# Minibinder substitutions against a DnaA N-terminal domain-containing protein

The target is a DnaA N-terminal domain-containing protein from Orientia tsutsugamushi.

Target sequence: MRYELCIATILNSYKLYHLMNQNKLLIAQRSIKKVVQQQISDEDYLSELSKELGSNSILFKVRKYILQHYKYEQVIDKIWFSELENVNEDNVNKKIFIKALTSFEDSYIKSNYKPILEHAFEAQGFSFELVKFIAS

Starting binder sequence: SRKEAIETIKDFLKNPKNAKAANQILVEIFGPDQSAEAQKYYKSGDYQKAAESYVKKLDRLAQ

Folding the sequences together gives this model.
């Protein structure tokens, strides 16, 4: 009974390791495709984002701020921020609800980029929340 | 699929024009510890050895 619980813990850790590696490979593949298809100036990149998201989009302004103010490269935006979706805006409380593409990306962004995003949203007069992704 | 992703990444690495972007993406994705060997080669300008280091890691993940 105790060794069965230990074995189950080891198998769950092994499954998590493989799931994490699969997520990393898929994100790398997606990012590579974006880089191969588009190697342009920051000005042209932001012009295309403005057309895609709308120049008044708070999410566009936040991504622009990170690129220009923090001098992050386009590749970081393409890896982590390009698939963020604005799912709800609360203009009364100045809060924007953002959804990551997958729960892996949600966790990674929370762990590694949350302060940068908080500062960039605050610069636009907003707070934000990453909506939990509860899909199977 | 995992296999398709690995082949796409390998094909990307074959082109030396992609050395900077490859290093940026793979360092970000795998983290500095898993990228340390490749970072060493990239910083010294040995882009072929940097790519080979990433290919070894990708082959391991294909299993």
């Amino acid at each position: 009974m105790r060794y069965e619980l230990c074995i189950a813990t080891i198998l769950n850790s092994y499954k998590l390791y493989h799931l994490m590696n699969q997520n990393k490979l898929l994100i790398a593949q997606r990012s590579i495709k974006k880089v191969v298809q588009q190697q342009i100036s920051d000005e042209d990149y932001l012009s295309e984002l403005s057309k895609e998201l709308g120049s008044n989009s708070i999410l566009f302004k936040v991504r622009k701020y990170i690129l220009q103010h923090y001098k992050y490269e386009q590749v970081i935006d393409k890896i982590w921020f390009s698939e963020l979706e604005n799912v709800n805006e609360d203009n009364v409380n100045k809060k924007i609800f953002i959804k990551a593409l997958t729960s892996f990306e949600d966790s990674y962004i929370k762990s590694n980029y949350k302060p940068i995003l908080e500062h960039a949203f605050e610069a636009q007069g907003f707070s934000f929340e990453l909506v939990k992704f509860i899909a199977s | 699929s995992r296999k398709e992703a690995i082949e796409t990444i390998k094909d990307f690495l074959k082109n030396p024009k992609n050395a900077k972007a490859a290093n940026q993406i793979l360092v970000e994705i795998f983290g500095p510890d898993q990228s340390a060997e490749a970072q060493k080669y990239y910083k010294s300008g040995d882009y072929q050895k940097a790519a080979e280091s990433y290919v070894k890691k990708l082959d391991r993940l294909a299993q």

All structures and outcomes here are computed, not measured, and real binding may differ.

## Variant 1

Q: What do Q24M and E28Q do in helix 2 of the starting binder?

A: The variant is predicted to bind far worse and has no reliable pose. Binder Q24 originally hydrogen-bonds to target E73, which methionine cannot replicate. Binder E28 hydrogen-bonds to target W80 and Y113, and glutamine removes its charge. Either loss could matter. The starting design remains the running best.

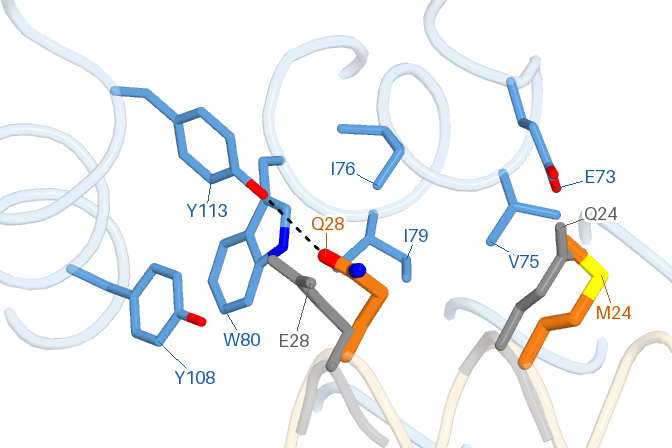
Q24M and E28Q near target E73, W80 and Y113, with old side chains gray, new ones orange and target residues blue. Throughout, dashed lines are the polar contacts of just the one model drawn; the discussion ignores those that don't recur across predictions.

## Variant 2

Q: How do E28Y and I29D, neighbors in helix 2, fare?

A: The calculation strongly disfavors them and finds no dependable binding mode. Tyrosine replaces the hydrogen-bonding carboxylate with a bulky ring. Aspartate brings charge where binder I29 rests against target K24, I27, A28 and I79, a largely nonpolar patch. Both are plausible liabilities, and neither is kept.

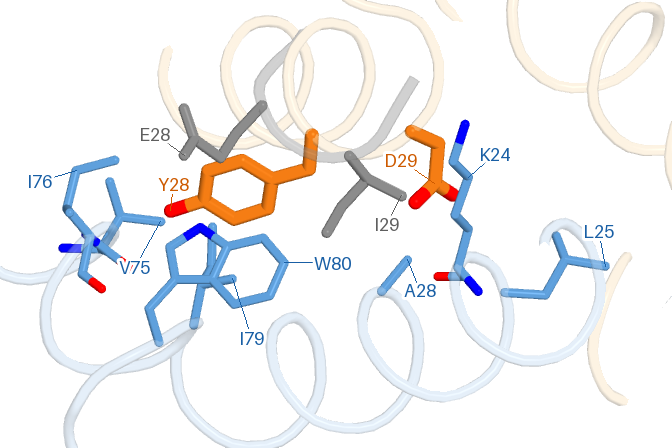
E28Y and I29D overlaid on the earlier pose, near target K24, A28, I79 and W80.

## Variant 3

Q: What happens with L26N alone, in helix 2?

A: The modelled interaction gets much weaker, and the binder's placement becomes uncertain. Binder L26 only grazes target A28, so direct contacts explain little. Leucine may support the binder's own fold, a role that suits polar asparagine poorly. L26 stays.

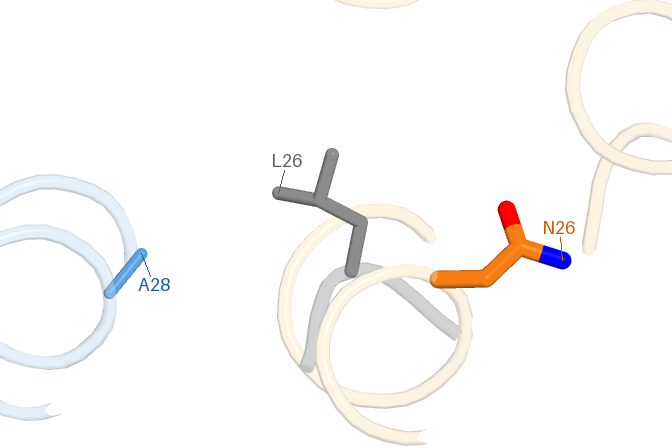
L26N superimposed on the earlier pose, beside target A28.

## Variant 4

Q: What comes of S1I at the N-terminus with Q24I in helix 2?

A: Predicted binding is far worse, with no trustworthy pose, and the pair is dropped. Binder S1 hardly reaches target L26, whereas binder Q24 bonds to target E73 and leans on V75. Isoleucine cannot donate that hydrogen bond, making Q24I the likelier cause, though this variant does not isolate it.

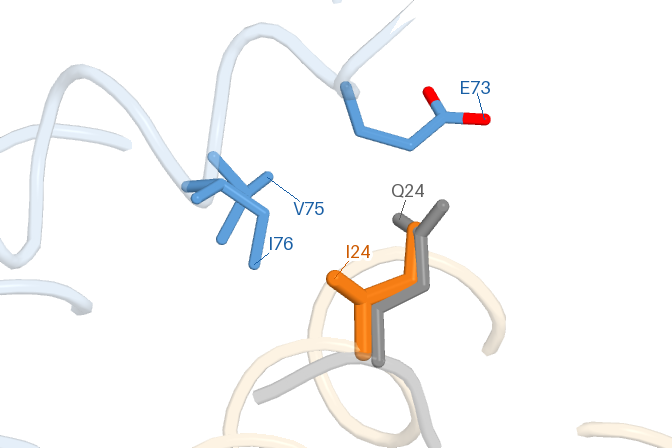
Q24I with target E73, V75 and I76.

## Variant 5

Q: How does the calculation treat I25M with E28Q, both in helix 2?

A: It disfavors them heavily and cannot place the binder with confidence. Binder I25 nestles among target A28, S31, I32, V75 and I79, where flexible methionine may fit less snugly. E28Q again neutralizes the partner of target W80 and Y113. Their effects cannot be separated, and both are discarded.

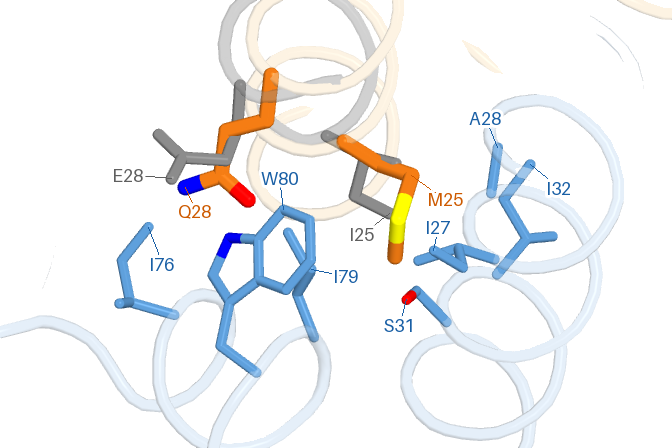
I25M and E28Q laid over the earlier pose, near target A28, I32, I79 and W80.

## Variant 6

Q: What is the effect of N18Q and E28D in helix 2?

A: The variant is predicted to bind much worse, and its pose is unreliable. Binder N18 merely brushes target Q39. Aspartate keeps the charge of binder E28 but is one carbon shorter, so it may struggle to reach target W80 and Y113, although N18Q could also contribute. The running best is unchanged.

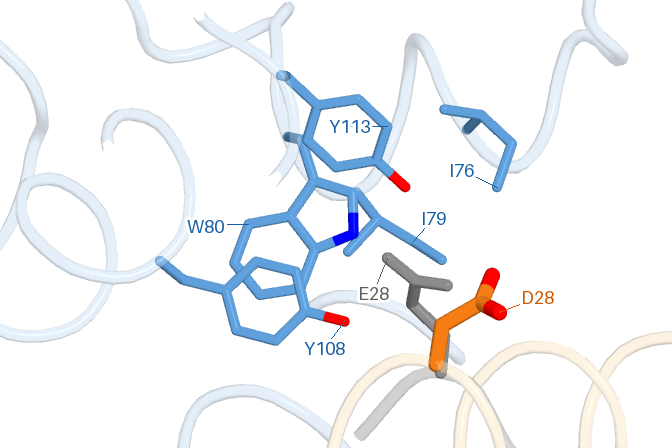
E28D with target I76, I79, W80, Y108 and Y113.

## Variant 7

Q: What does I25N do on its own?

A: It greatly weakens the modelled interaction, leaving no convincing pose. Binder I25 covers hydrophobic target residues, including I32, V75 and I79. Asparagine offers less nonpolar surface, and burying its amide there probably costs more than it returns. Isoleucine is retained.

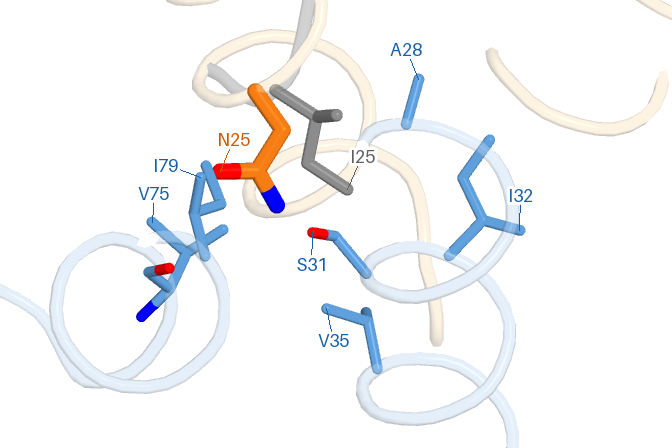
I25N overlaid on the earlier pose, among target A28, S31, I32, V75 and I79.

## Variant 8

Q: How do F12Y in helix 1 and A21I in helix 2 fare?

A: The variant is predicted to bind better and becomes the running best. Binder Y12 keeps the phenylalanine's contacts with target I32 and V36 and adds K33. Binder A21 scarcely meets target V35, but isoleucine packs against both V35 and Q39, plausibly filling unused space. Either substitution may be responsible.

Elsewhere, binder R2 gains a hydrogen bond to target H18, and binder I9 and N18 reach target Q29 and V36, respectively. Binder I25 loses its packing on target A28, as does binder E28 on target W80.

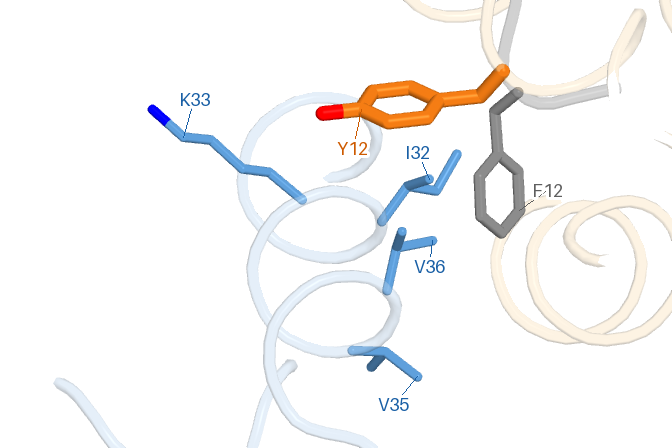
F12Y beside target I32, K33, V35 and V36.

## Variant 9

Q: With Y12 and I21 in place, what do I25L and F30G do in helix 2?

A: They are strongly disfavored by the calculation, which yields no credible pose. Leucine changes the branching of the side chain that sits against target I32 and I79. Glycine removes the ring lying on target K24 and L25 and may loosen the helix. Either could be harmful, and neither is carried forward.

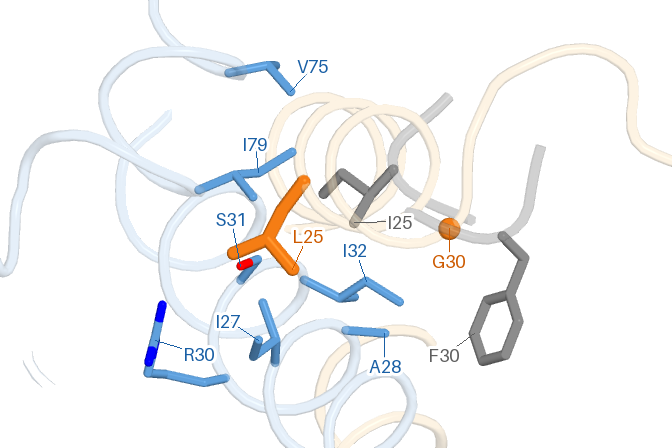
I25L and F30G superimposed on the earlier pose, near target I27, A28, I32 and I79.

## Variant 10

Q: What follows from I29V in helix 2?

A: The modelled interaction gets stronger, and this variant takes over as the running best. Valine touches the same target residues as isoleucine: K24, I27, A28 and I79. Being a carbon smaller, it may let the binder settle more comfortably. Binder I9 now reaches target L25, and binder Q34 hydrogen-bonds to target N21 and K24. Meanwhile, binder R2 loses its bond to target H18, and binder Y12 leaves target K33.

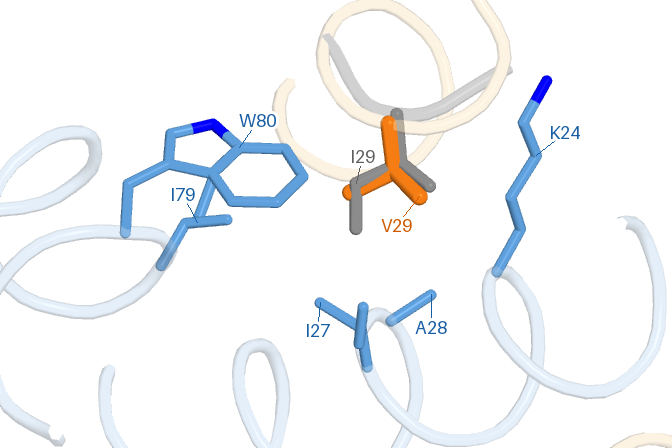
I29V with target K24, I27, A28, I79 and W80.

## Variant 11

Q: What does the charge reversal D11K do in helix 1?

A: The variant is predicted to bind worse, so D11 stays. Neither side chain has a lasting contact with the target. Even so, binder I9 loses target L25, and the hydrogen bonds from binder Q34 to target N21 and K24 disappear. The effect is presumably indirect, perhaps electrostatic.

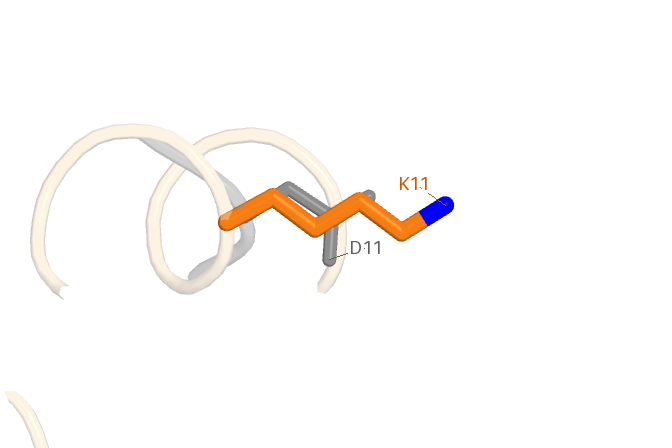
D11K, with no target residue near enough to draw.

## Variant 12

Q: How do A5R in helix 1 and I21T in helix 2 affect the running best?

A: The modelled interaction becomes far weaker, and both are rejected. Binder A5 fits against target L25 and Q29, while arginine finds no stable partner and may be too large. Threonine only skims target V35, giving up isoleucine's packing on V35 and Q39. The binder shifts, its I25 leaving target V75 and its Q34 losing the bonds to target N21 and K24. Both substitutions could contribute.

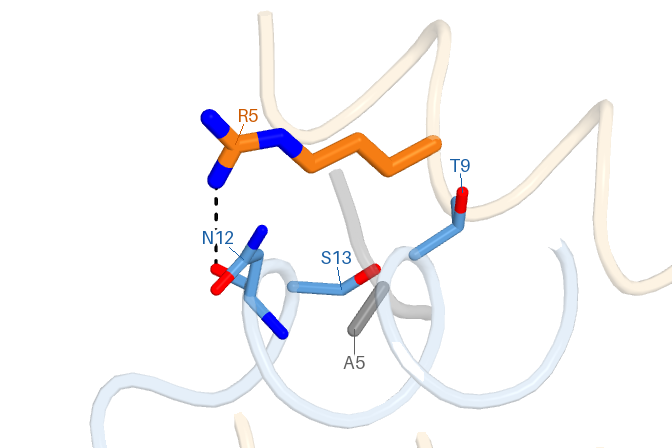
A5R with the old binder laid onto the new pose, near target T9, N12 and S13.

## Variant 13

Q: What about Y12H in helix 1 with Q34L in the loop after helix 2?

A: The calculation favors the pair, making this the new running best. Histidine keeps the contact with target I32 but loses V36. Leucine gives up the hydrogen bonds to target N21 and K24 and makes no steady contact itself. However, binder I21 now packs on target V36, and binder F30 on target N21. That packing may outweigh the losses, but the contacts do not reveal which substitution helps.

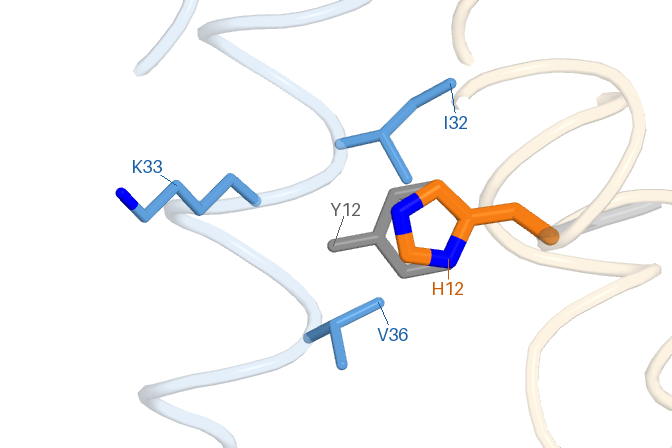
Y12H beside target I32, K33 and V36.

## Variant 14

Q: What happens when I25L is made alone?

A: The variant is predicted to bind far worse. Leucine still meets target A28, I32, V35 and I79 but loses S31. Binder T8 loses its hydrogen bond to target Q29, and binder I9 trades target L25 and Q29 for A28. Binder E28 regains packing on target W80, which evidently does not compensate. The site seems to select for shape as well as hydrophobicity, and I25 stays.

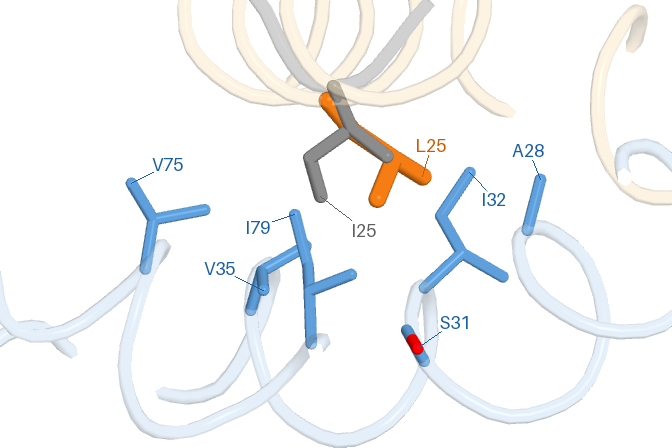
I25L among target A28, S31, I32, V35, V75 and I79.

## Variant 15

Q: How does L26I fare in helix 2?

A: It is heavily disfavored by the calculation, with no well-supported pose. The slight contact between binder L26 and target A28 cannot explain this. Since both asparagine and isoleucine fare badly here, leucine's particular shape may help hold the binder's helices together. It is kept.

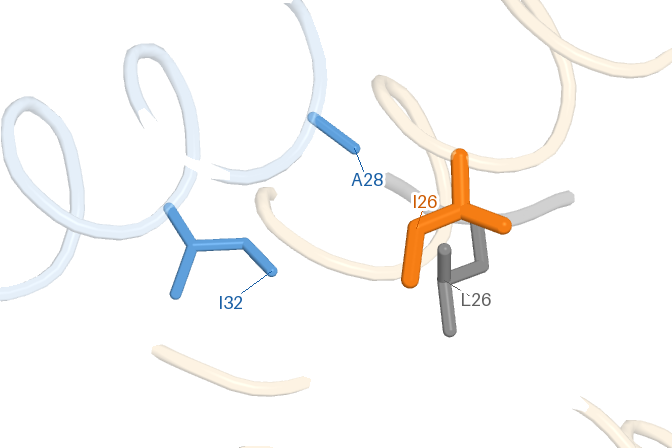
L26I overlaid on the earlier pose, near target A28 and I32.

## Variant 16

Q: What does Q24N do in helix 2?

A: The modelled interaction gets weaker. Binder Q24 hydrogen-bonds to target E73 and packs on V75, whereas asparagine only grazes both. Binder F30 also loses target N21. The amide is preserved, so the shorter reach is the likely problem. Glutamine remains.

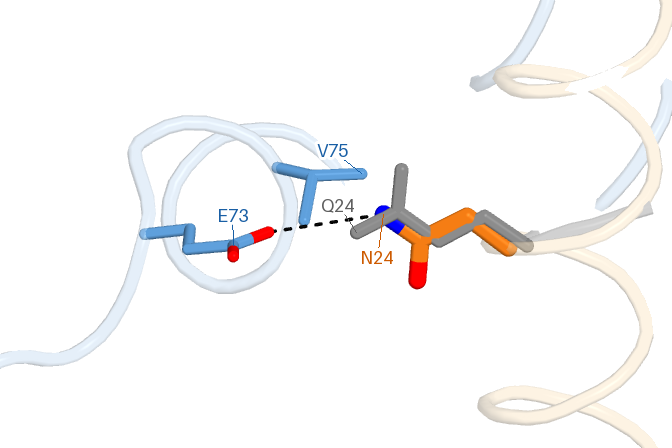
Q24N with target E73 and V75.

## Variant 17

Q: What results from H12F in helix 1 and V29L in helix 2?

A: Predicted binding is much worse, and neither is adopted. Phenylalanine adds target K33 and V36 to the contact with I32. Leucine keeps target K24, forms a backbone hydrogen bond with it, and exchanges I79 for I27, A28 and W80. Binder T8, I21 and L58 gain target K33, V75 and L25, respectively, while binder I9 loses target Q29 and binder I21 loses V36. Extra contacts need not mean a better fit: the larger side chains may displace the binder, though neither is tested alone.

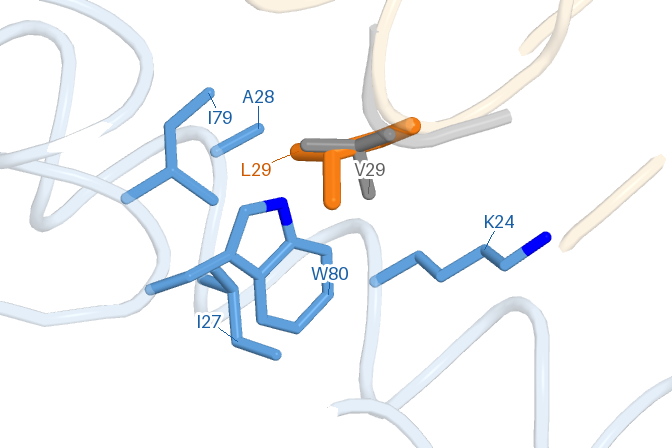
V29L with target K24, I27, A28, I79 and W80.

## Variant 18

Q: What is the effect of L58A in helix 4?

A: The calculation strongly disfavors it, so L58 stays. Leucine has only a glancing contact with target L25, but with alanine the pose moves and this position lands on target Y14. Binder I9 loses target L25 and Q29, and binder I21 loses target V36. Leucine may brace the binder's core and so position its binding helices.

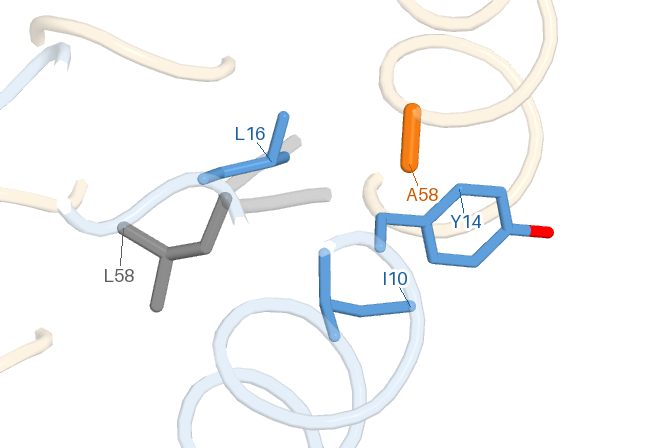
L58A with the old binder superimposed on the new pose, near target I10, Y14 and L16.

## Variant 19

Q: How do S1T at the N-terminus and E28K in helix 2 fare?

A: The variant is predicted to bind far worse and lacks a dependable pose. S1T is a mild change at a position that hardly meets target L26. E28K replaces the acceptor of hydrogen bonds from target W80 and Y113 with a positive donor, making it the likelier, though unproven, cause. Neither is kept.

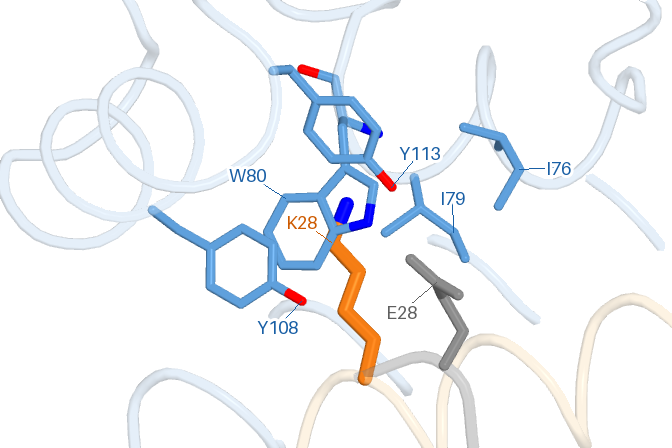
E28K laid over the earlier pose, near target I76, I79, W80, Y108 and Y113.

## The overall best design

Variant 13 is the overall best. It differs from the start by F12H, A21I, I29V and Q34L, is predicted to bind far better, and has a confidently modelled interface.

Final binder sequence: SRKEAIETIKDHLKNPKNAKIANQILVEVFGPDLSAEAQKYYKSGDYQKAAESYVKKLDRLAQ

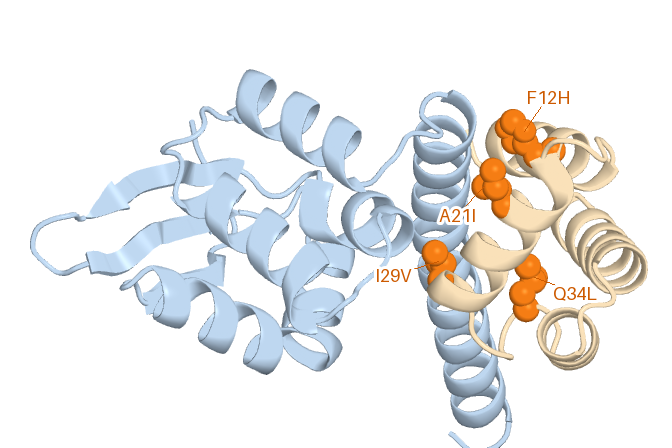
The final complex, with the target pale blue, the binder pale orange and side chains that differ from the start as orange spheres.

## What this target wants from a binder

The predictions favor closely fitted hydrophobic side chains along binder helix 2. Position 25 prefers isoleucine against target A28, S31, I32, V35 and I79, and even leucine is disfavored. Position 29 prefers compact valine against target K24 and I79. Binder I21 covers target V35, V36 and Q39, and binder F30 covers target N21, K24 and L25, though neither is tested alone.

Polar contacts appear to need both reach and the matching chemistry. The predictions favor glutamine at binder position 24 for target E73, and glutamate at 28 for target W80 and Y113. Every variant replacing E28 is strongly disfavored, although each carries a second substitution. In the final model, binder D33 also forms a salt bridge with target K24.

On helix 1, the favored design uses small A5 and hydrophobic I6 and I9 against target L25, T8 to hydrogen-bond with target Q29, and H12 against target I32.

The predictions argue against polar side chains on the hydrophobic patch, shortened hydrogen-bonding side chains, and bulk added merely to gain contacts. They also favor leaving binder D11, L26 and L58 alone, despite their slight or absent contact with the target.